The target is an NTF2 fold immunity protein from Pseudomonas. Its binding site is made largely of loops, bordered by parts of helices and strands.

Target sequence: MKTETSKQVLIDFLTRMHHWEDAFYHKQEELDENGEDDSETVKEYKKQLEAIFEEFTINDSKNSERIIDMGCTFPTTYNPNDKIIPVEINDNEAVYLVEQSTGFKSTFRFTLTKSKETWFILKKERLTHNTTWARSTI

The starting design, an 86-residue minibinder: EEDEEEREILYEILELILREIRRKLRKGKSTFFDLNELKELAREYFPDDPDFMEEFDRLFERLSFGDDSAIPEMERLFKKYLFAPR

A model of the two together, with the target as the first chain:
Amino acid sequence: MKTETSKQVLIDFLTRMHHWEDAFYHKQEELDENGEDDSETVKEYKKQLEAIFEEFTINDSKNSERIIDMGCTFPTTYNPNDKIIPVEINDNEAVYLVEQSTGFKSTFRFTLTKSKETWFILKKERLTHNTTWARSTI
Amino acid sequence: EEDEEEREILYEILELILREIRRKLRKGKSTFFDLNELKELAREYFPDDPDFMEEFDRLFERLSFGDDSAIPEMERLFKKYLFAPR
Repeated sequence: MKTETSKQVLIDFLTRMHHWEDAFYHKQEELDENGEDDSETVKEYKKQLEAIFEEFTINDSKNSERIIDMGCTFPTTYNPNDKIIPVEINDNEAVYLVEQSTGFKSTFRFTLTKSKETWFILKKERLTHNTTWARSTI
Repeated sequence: EEDEEEREILYEILELILREIRRKLRKGKSTFFDLNELKELAREYFPDDPDFMEEFDRLFERLSFGDDSAIPEMERLFKKYLFAPR
């Protein structure tokens, strides 16, 4: 049986991150409203985020910035219902655009690469107003 | 005007980011994620404006060291470039 496609890997990443971001945001808001310490929650969510990044992204120091200092916005950065547009797909590399439907409504470009028959996110970029791509923290 | 509406939406979201930065600074919490989002937005909207980026980088550095007096200056910087005539 063939492993997941690059598109399905991206969808799964967006889904996992969407749920992680939503849960982390609301838990932090709850603790802040109650004046409660969040140190244990931060530790728990960091482990969850590390697991997501290990599963879906290439192990690269540039891709771990989000784990070092965690956070999220509301609305979330990632939403699995956002429009995904294939740009180029070949045996070892796949490039997709993801158009945020909420928040800043940015356009992201995800580059995925295949390693040992499994697709991983290599990098994320953000479209600028002069139509260039700037590196974006995953 | 679609362009003007986009700029107003950007500014509203900027205010949310800066408010969150202020809140976290007052509680002694990390602001790295919010600062990174701010930097990515600055690069998204003003990628070829070196005068903006020079001023932004100075204010960004002050914020990264916990100087929340840079917040109203950051607001003024963005207003200047989003809504200035010309």

The binder's first two helices gather hydrophobic side chains around target Phe104. Its second helix also lies against the stretch from target Arg66 to Thr73 and pairs glutamates with target Arg126, while basic binder residues meet target Asp32 and Asp38. All structures and outcomes here are computed, not measured, and reflect how a model rates each variant's predicted interface.

What does D34R do in the binder's second helix? The variant scores far below the starting design. Binder Asp34 has no steady target contact, and with arginine the model cannot place the binder confidently, so the contacts leave the drop unexplained.

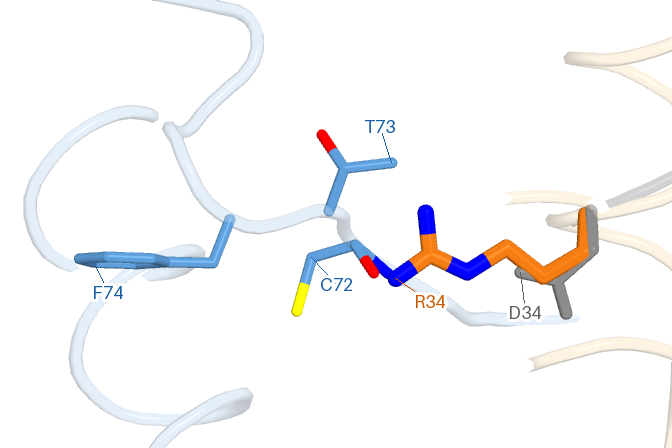
D34R laid onto the earlier pose near target Cys72, Thr73 and Phe74, with the old side chain gray, the new one orange and the target's residues blue. Throughout, dashed lines are the polar contacts of just the one model drawn; the text goes by what most predictions agree on, which may be fewer bonds.

How does I13M+P47N fare? Predicted affinity decreases sharply. Binder Ile13 had rested on target Phe104, and binder Pro47, in a loop, on target Thr128 and Asn130. No reliable pose remains, and either change could be responsible.

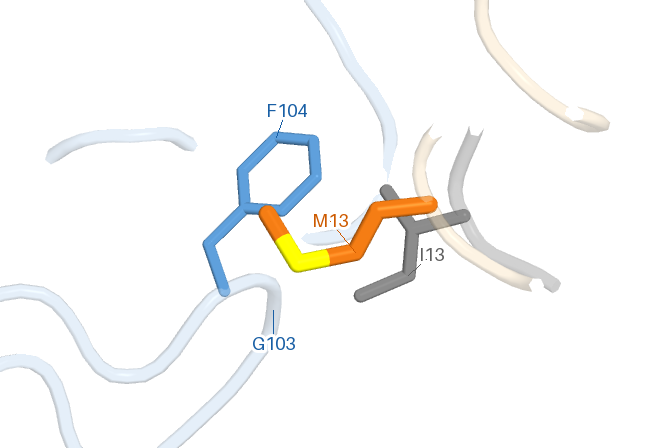
I13M laid onto the earlier pose, beside target Gly103 and Phe104.

What about R23H+F33S? The predicted effect is strongly negative, and the binding mode becomes uncertain. Binder Arg23 had formed a salt bridge with target Asp32, while binder Phe33 covered target Arg66 and Gly71 through Thr73. Histidine is mostly neutral and serine is small, so both interactions plausibly suffer.

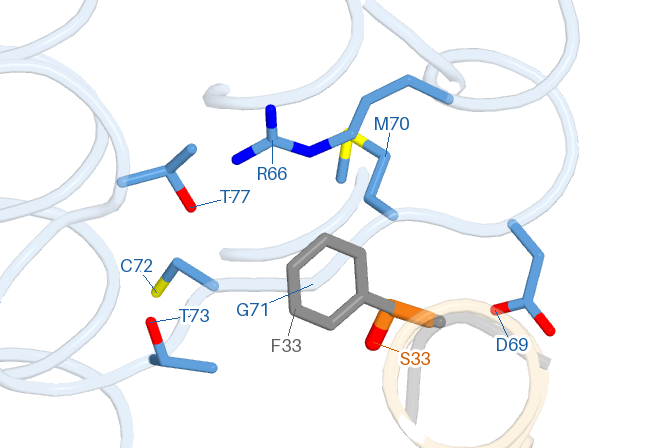
F33S laid onto the earlier pose, near target Arg66 and Gly71 through Thr73.

Does the charge reversal E15K matter? It scores above the start and becomes the working design. Neither side chain at this first-helix position holds a steady target contact, so any benefit is presumably indirect, perhaps through the binder's overall charge.

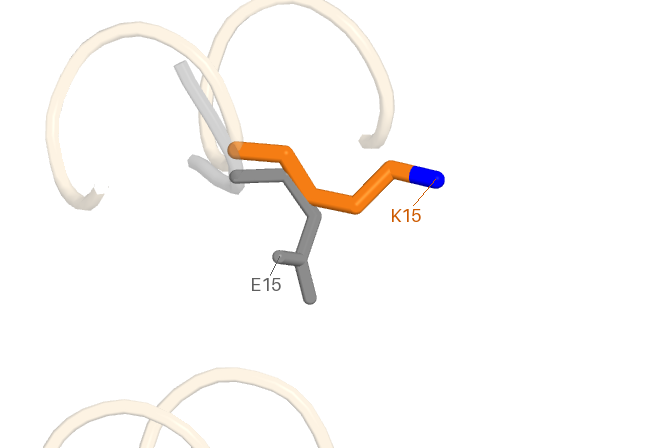
E15K, with no target residue close enough to be drawn.

What happens with L10I in the same helix? This variant is expected to be a much weaker binder. In the working design, Leu10 touches target Phe104, but isoleucine leaves no dependable pose. Branching next to the backbone may fit poorly here.

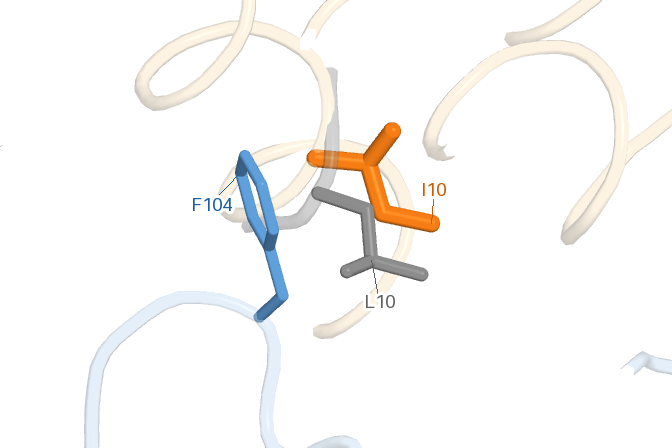
L10I beside target Phe104.

How does the second helix take F33Y+E44Q? Predicted affinity increases, and both changes are kept. Binder Tyr33 preserves the aromatic packing and adds a hydrogen bond to target Arg66. Binder Gln44 gives up a salt bridge with target Arg126, keeps its bond to target Ser106 and gains one to the Phe104 backbone. Either new hydrogen bond could help, though contacts also shift elsewhere.

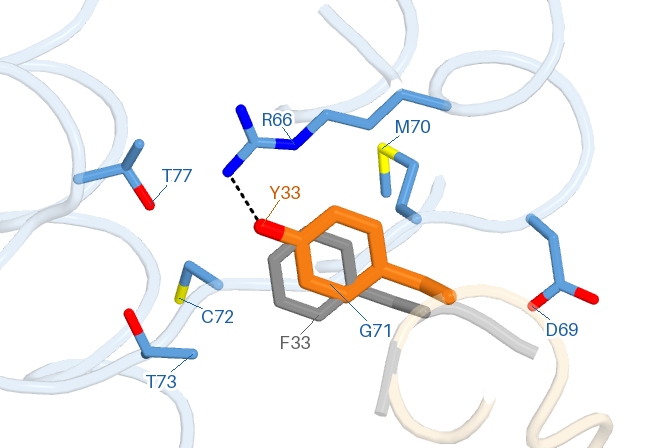
F33Y with target Arg66 and Asp69 through Thr73.

What comes of L14F+E37Q? It scores about level with the working design and is not kept. Binder residue 14 meets target Phe104 as either leucine or phenylalanine. Binder Gln37 loses the salt bridge to target Arg126, but binder Gln44 picks up a hydrogen bond to that arginine, possibly compensating.

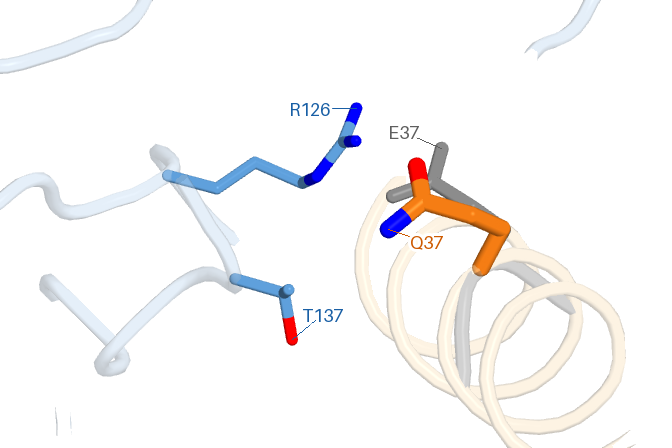
E37Q near target Arg126 and Thr137.

And a pair of tyrosines, F32Y+E37Y? The predicted effect is large and negative. Binder Phe32 had leaned on target Asp69, and binder Glu37 had paired with target Arg126; now the model finds no convincing arrangement. Since glutamine was tolerated at 37, added bulk seems a likelier cause than lost charge alone.

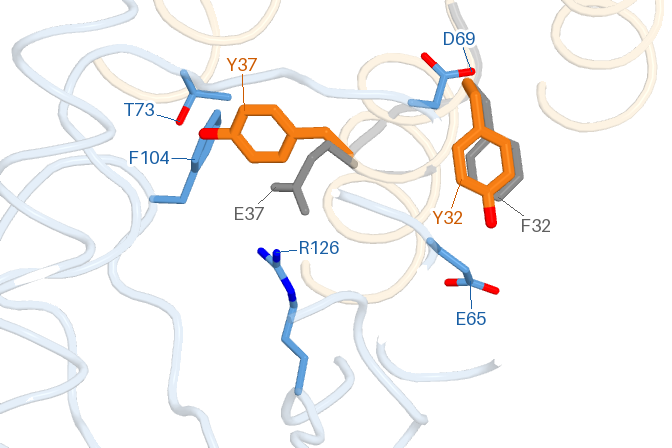
F32Y+E37Y laid onto the earlier pose, near target Glu65, Asp69 and Arg126.

How does D34R behave in the current working design? It again scores far below its parent. This time binder Arg34 has a modelled position, along target Gly71 through Thr73 and hydrogen bonded to the Cys72 backbone, while binder Tyr33 loses touch with target Met70. The added contacts do not explain the decline.

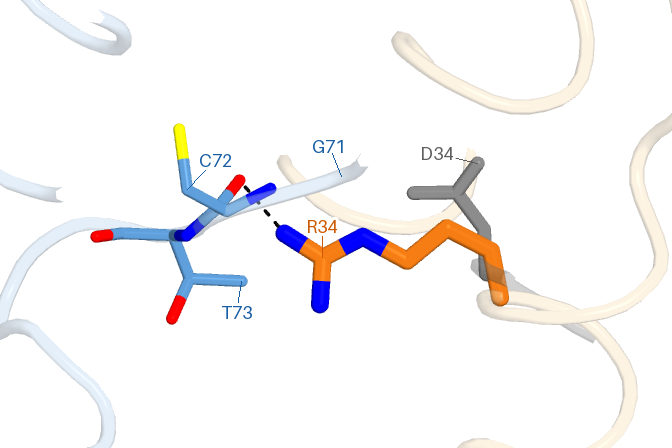
D34R against target Gly71, Cys72 and Thr73.

What does T31I do in the loop between the first two helices? Predicted affinity is essentially unchanged, and threonine stays. Both side chains only graze target Asp69, which probably leaves little to gain or lose.

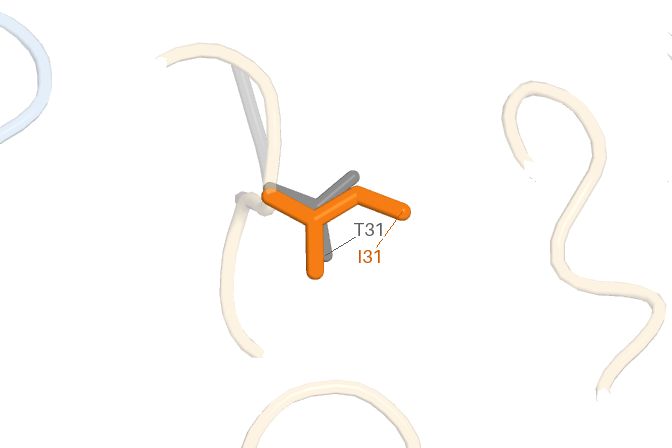
T31I, with no target residue near enough to be drawn.

What is the effect of K29H+E40T? A much weaker binder is expected, with no trustworthy pose. Binder Lys29 had paired with target Asp38. Binder Glu40 had formed a salt bridge with target Arg126 and hydrogen bonds to target Ser136 and the Thr137 backbone. Short, neutral threonine is unlikely to sustain that network, though the lysine's loss may also count.

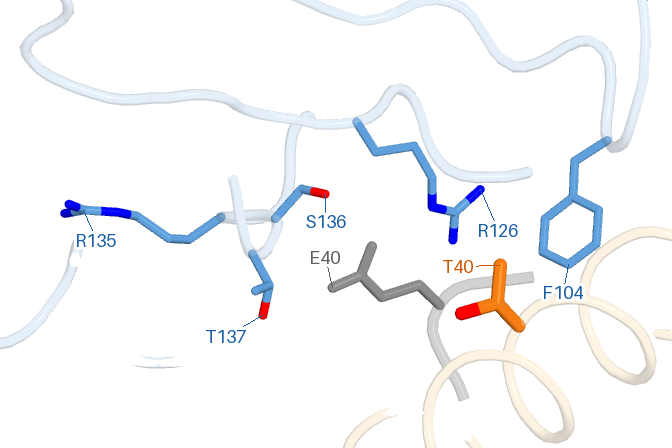
E40T near target Arg126, Ser136 and Thr137.

How does the first helix respond to I13L+E20Q? Predicted affinity increases greatly, making this the working design. Binder Leu13 stays against target Gly103 and Phe104. Where binder Glu20 had no steady partner, Gln20 hydrogen bonds to the backbone of target Cys72, and binder Arg23 regains target Asp32. An amide can donate a hydrogen bond as glutamate cannot, which may suit this loop, but the changes are not tested separately.

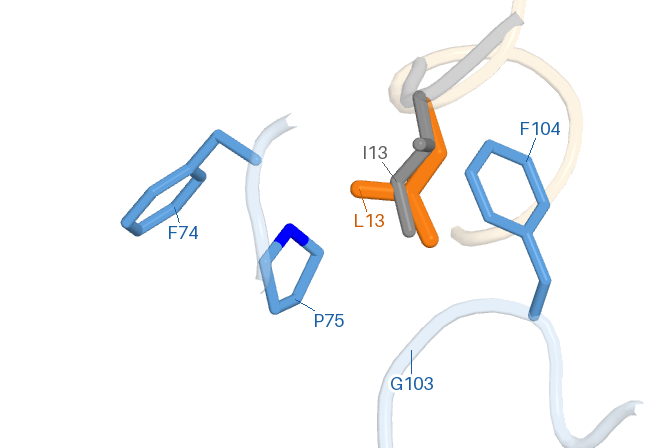
I13L among target Phe74, Pro75, Gly103 and Phe104.

Where does L41F+F46S land? It scores far below the working design. Binder Phe41 still contacts target Phe104, and binder Ser46 makes a backbone hydrogen bond with target His129, which Phe46 only brushed. However, binder Leu14 loses target Phe104 and binder Tyr33 loses target Met70. The larger ring may crowd the hydrophobic cluster, or removing Phe46 may loosen the binder's fold.

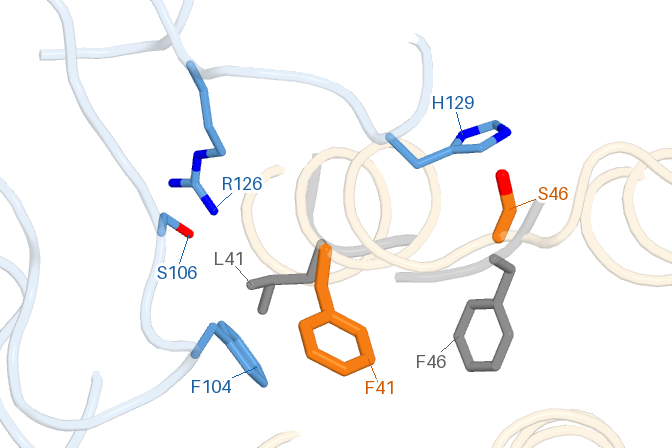
L41F+F46S with target Phe104, Ser106, Arg126 and His129.

What follows from L10H+F32W? The predicted effect is positive, and both changes carry forward. Binder His10 retains the contact with target Phe104. Binder Trp32 loses a backbone hydrogen bond to target Asp69 but spreads across target Glu65, Asp69 and Thr137. That wider coverage could help, as could the histidine.

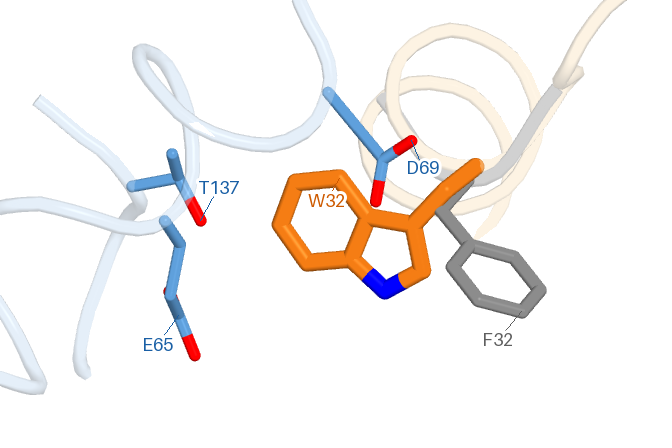
F32W with target Glu65, Asp69 and Thr137.

What does Y33N do on its own? Predicted affinity decreases steeply. Binder Asn33 hydrogen bonds to the backbone of target Gly71, but loses tyrosine's bond to target Arg66 and its packing against Arg66 and Cys72. A small polar group apparently cannot replace the ring.

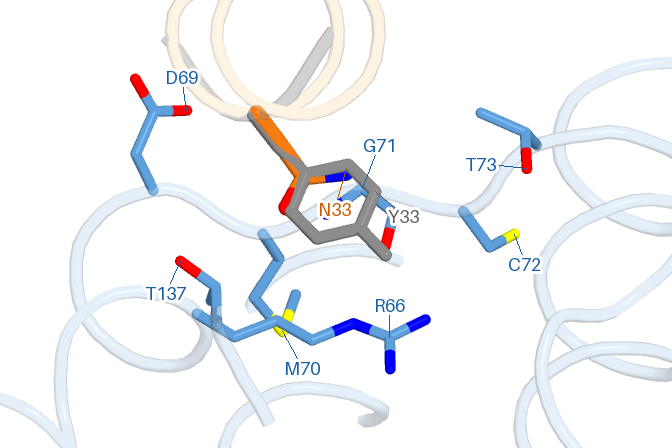
Y33N near target Arg66, Gly71 and Cys72.

How about R23K+W32V? The predicted effect is neutral, so the working design stands. Binder Val32 holds only target Asp69, while binder Lys23 pairs with target Asp32 as well as Glu29, the arginine's current partner. Better charge pairing may offset lost packing, or the large ring may be dispensable.

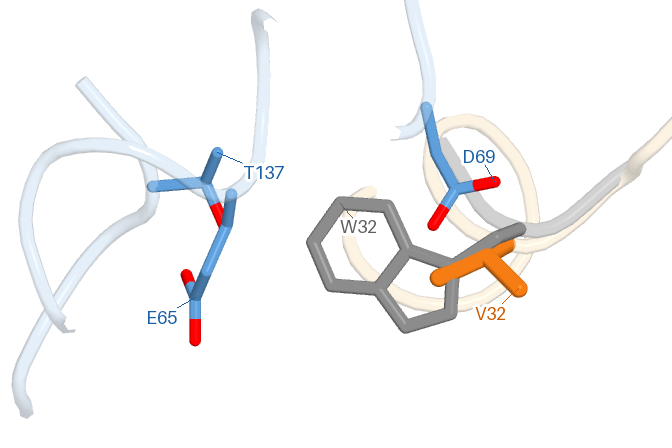
W32V with target Glu65, Asp69 and Thr137.

What does R23H+E40K bring? The variant scores far below the working design and has no settled pose. Binder Lys40 would put a positive charge beside target Arg126, where glutamate had made a salt bridge. Repulsion is a reasonable inference, although replacing binder Arg23 also puts the pairing with target Glu29 at risk.

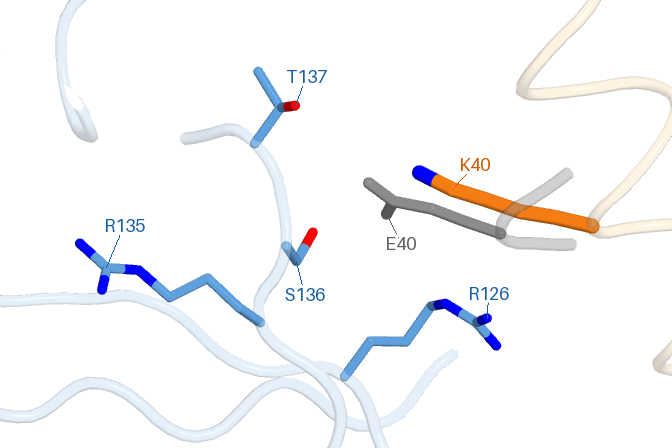
E40K near target Arg126, Arg135, Ser136 and Thr137.

Does R43Y+P47N make a difference? Predicted affinity holds about steady, and neither change is adopted. Binder residue 43 bonds to target His129 backbone to backbone with either side chain. Binder Asn47 trades proline's contact with target His129 for hydrogen bonds to target Thr128 and Asn130. Its tolerance here hints that methionine was the problem in I13M+P47N, though the backgrounds differ.

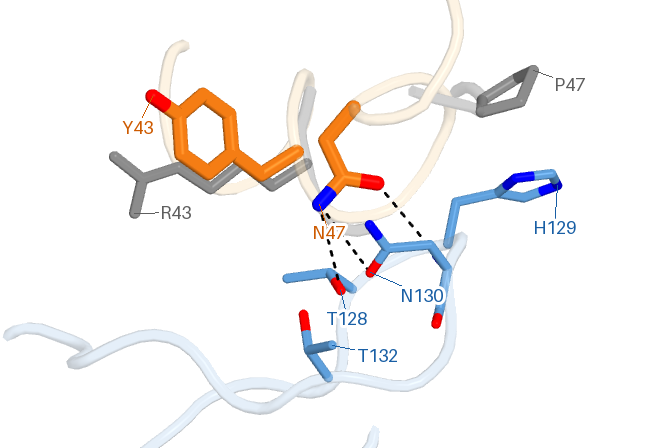
R43Y+P47N near target Thr128, His129 and Asn130, with the old binder laid onto the new pose.

The best design overall is L10H+I13L+E15K+E20Q+F32W+F33Y+E44Q, which scores far above the start and has a confidently predicted interface.

Its sequence: EEDEEEREIHYELLKLILRQIRRKLRKGKSTWYDLNELKELARQYFPDDPDFMEEFDRLFERLSFGDDSAIPEMERLFKKYLFAPR

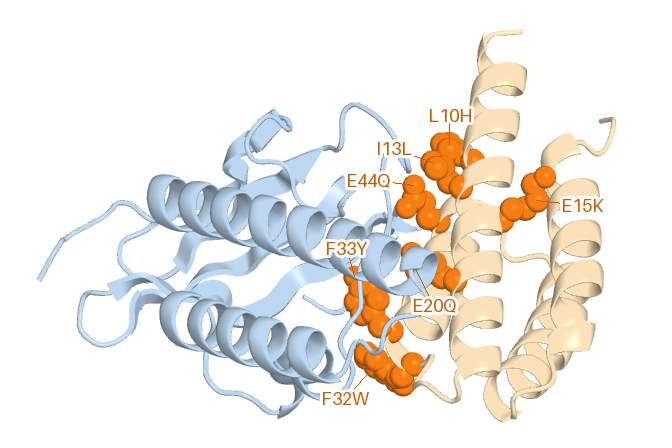
The final complex, with the target pale blue, the binder pale orange and the side chains that differ from the start as orange spheres.

Against this target, the predictions favor a mostly hydrophobic cluster around target Phe104, built from binder His10, Leu13, Ile17, Leu41 and Tyr45. Shape seems to matter there: isoleucine at 10 is strongly disfavored, and methionine at 13 and phenylalanine at 41 appear only in poorly scoring pairs. Binder position 33 does best with an aromatic ring against target Arg66, Gly71 and Cys72. Glutamines at binder positions 20 and 44 reach the target's loop backbone, though each arrived alongside another change.

The predictions also favor keeping binder Glu40 opposite target Arg126, and basic residues at binder positions 23, 27 and 29 facing target Glu29, Asp32 and Asp38. Binder positions 14, 31, 43 and 47 look more forgiving, and 32 accommodates phenylalanine, tryptophan or valine. The choices to avoid, by the same predictions, are arginine at 34, small polar side chains at 33, and tyrosines at 32 and 37 together.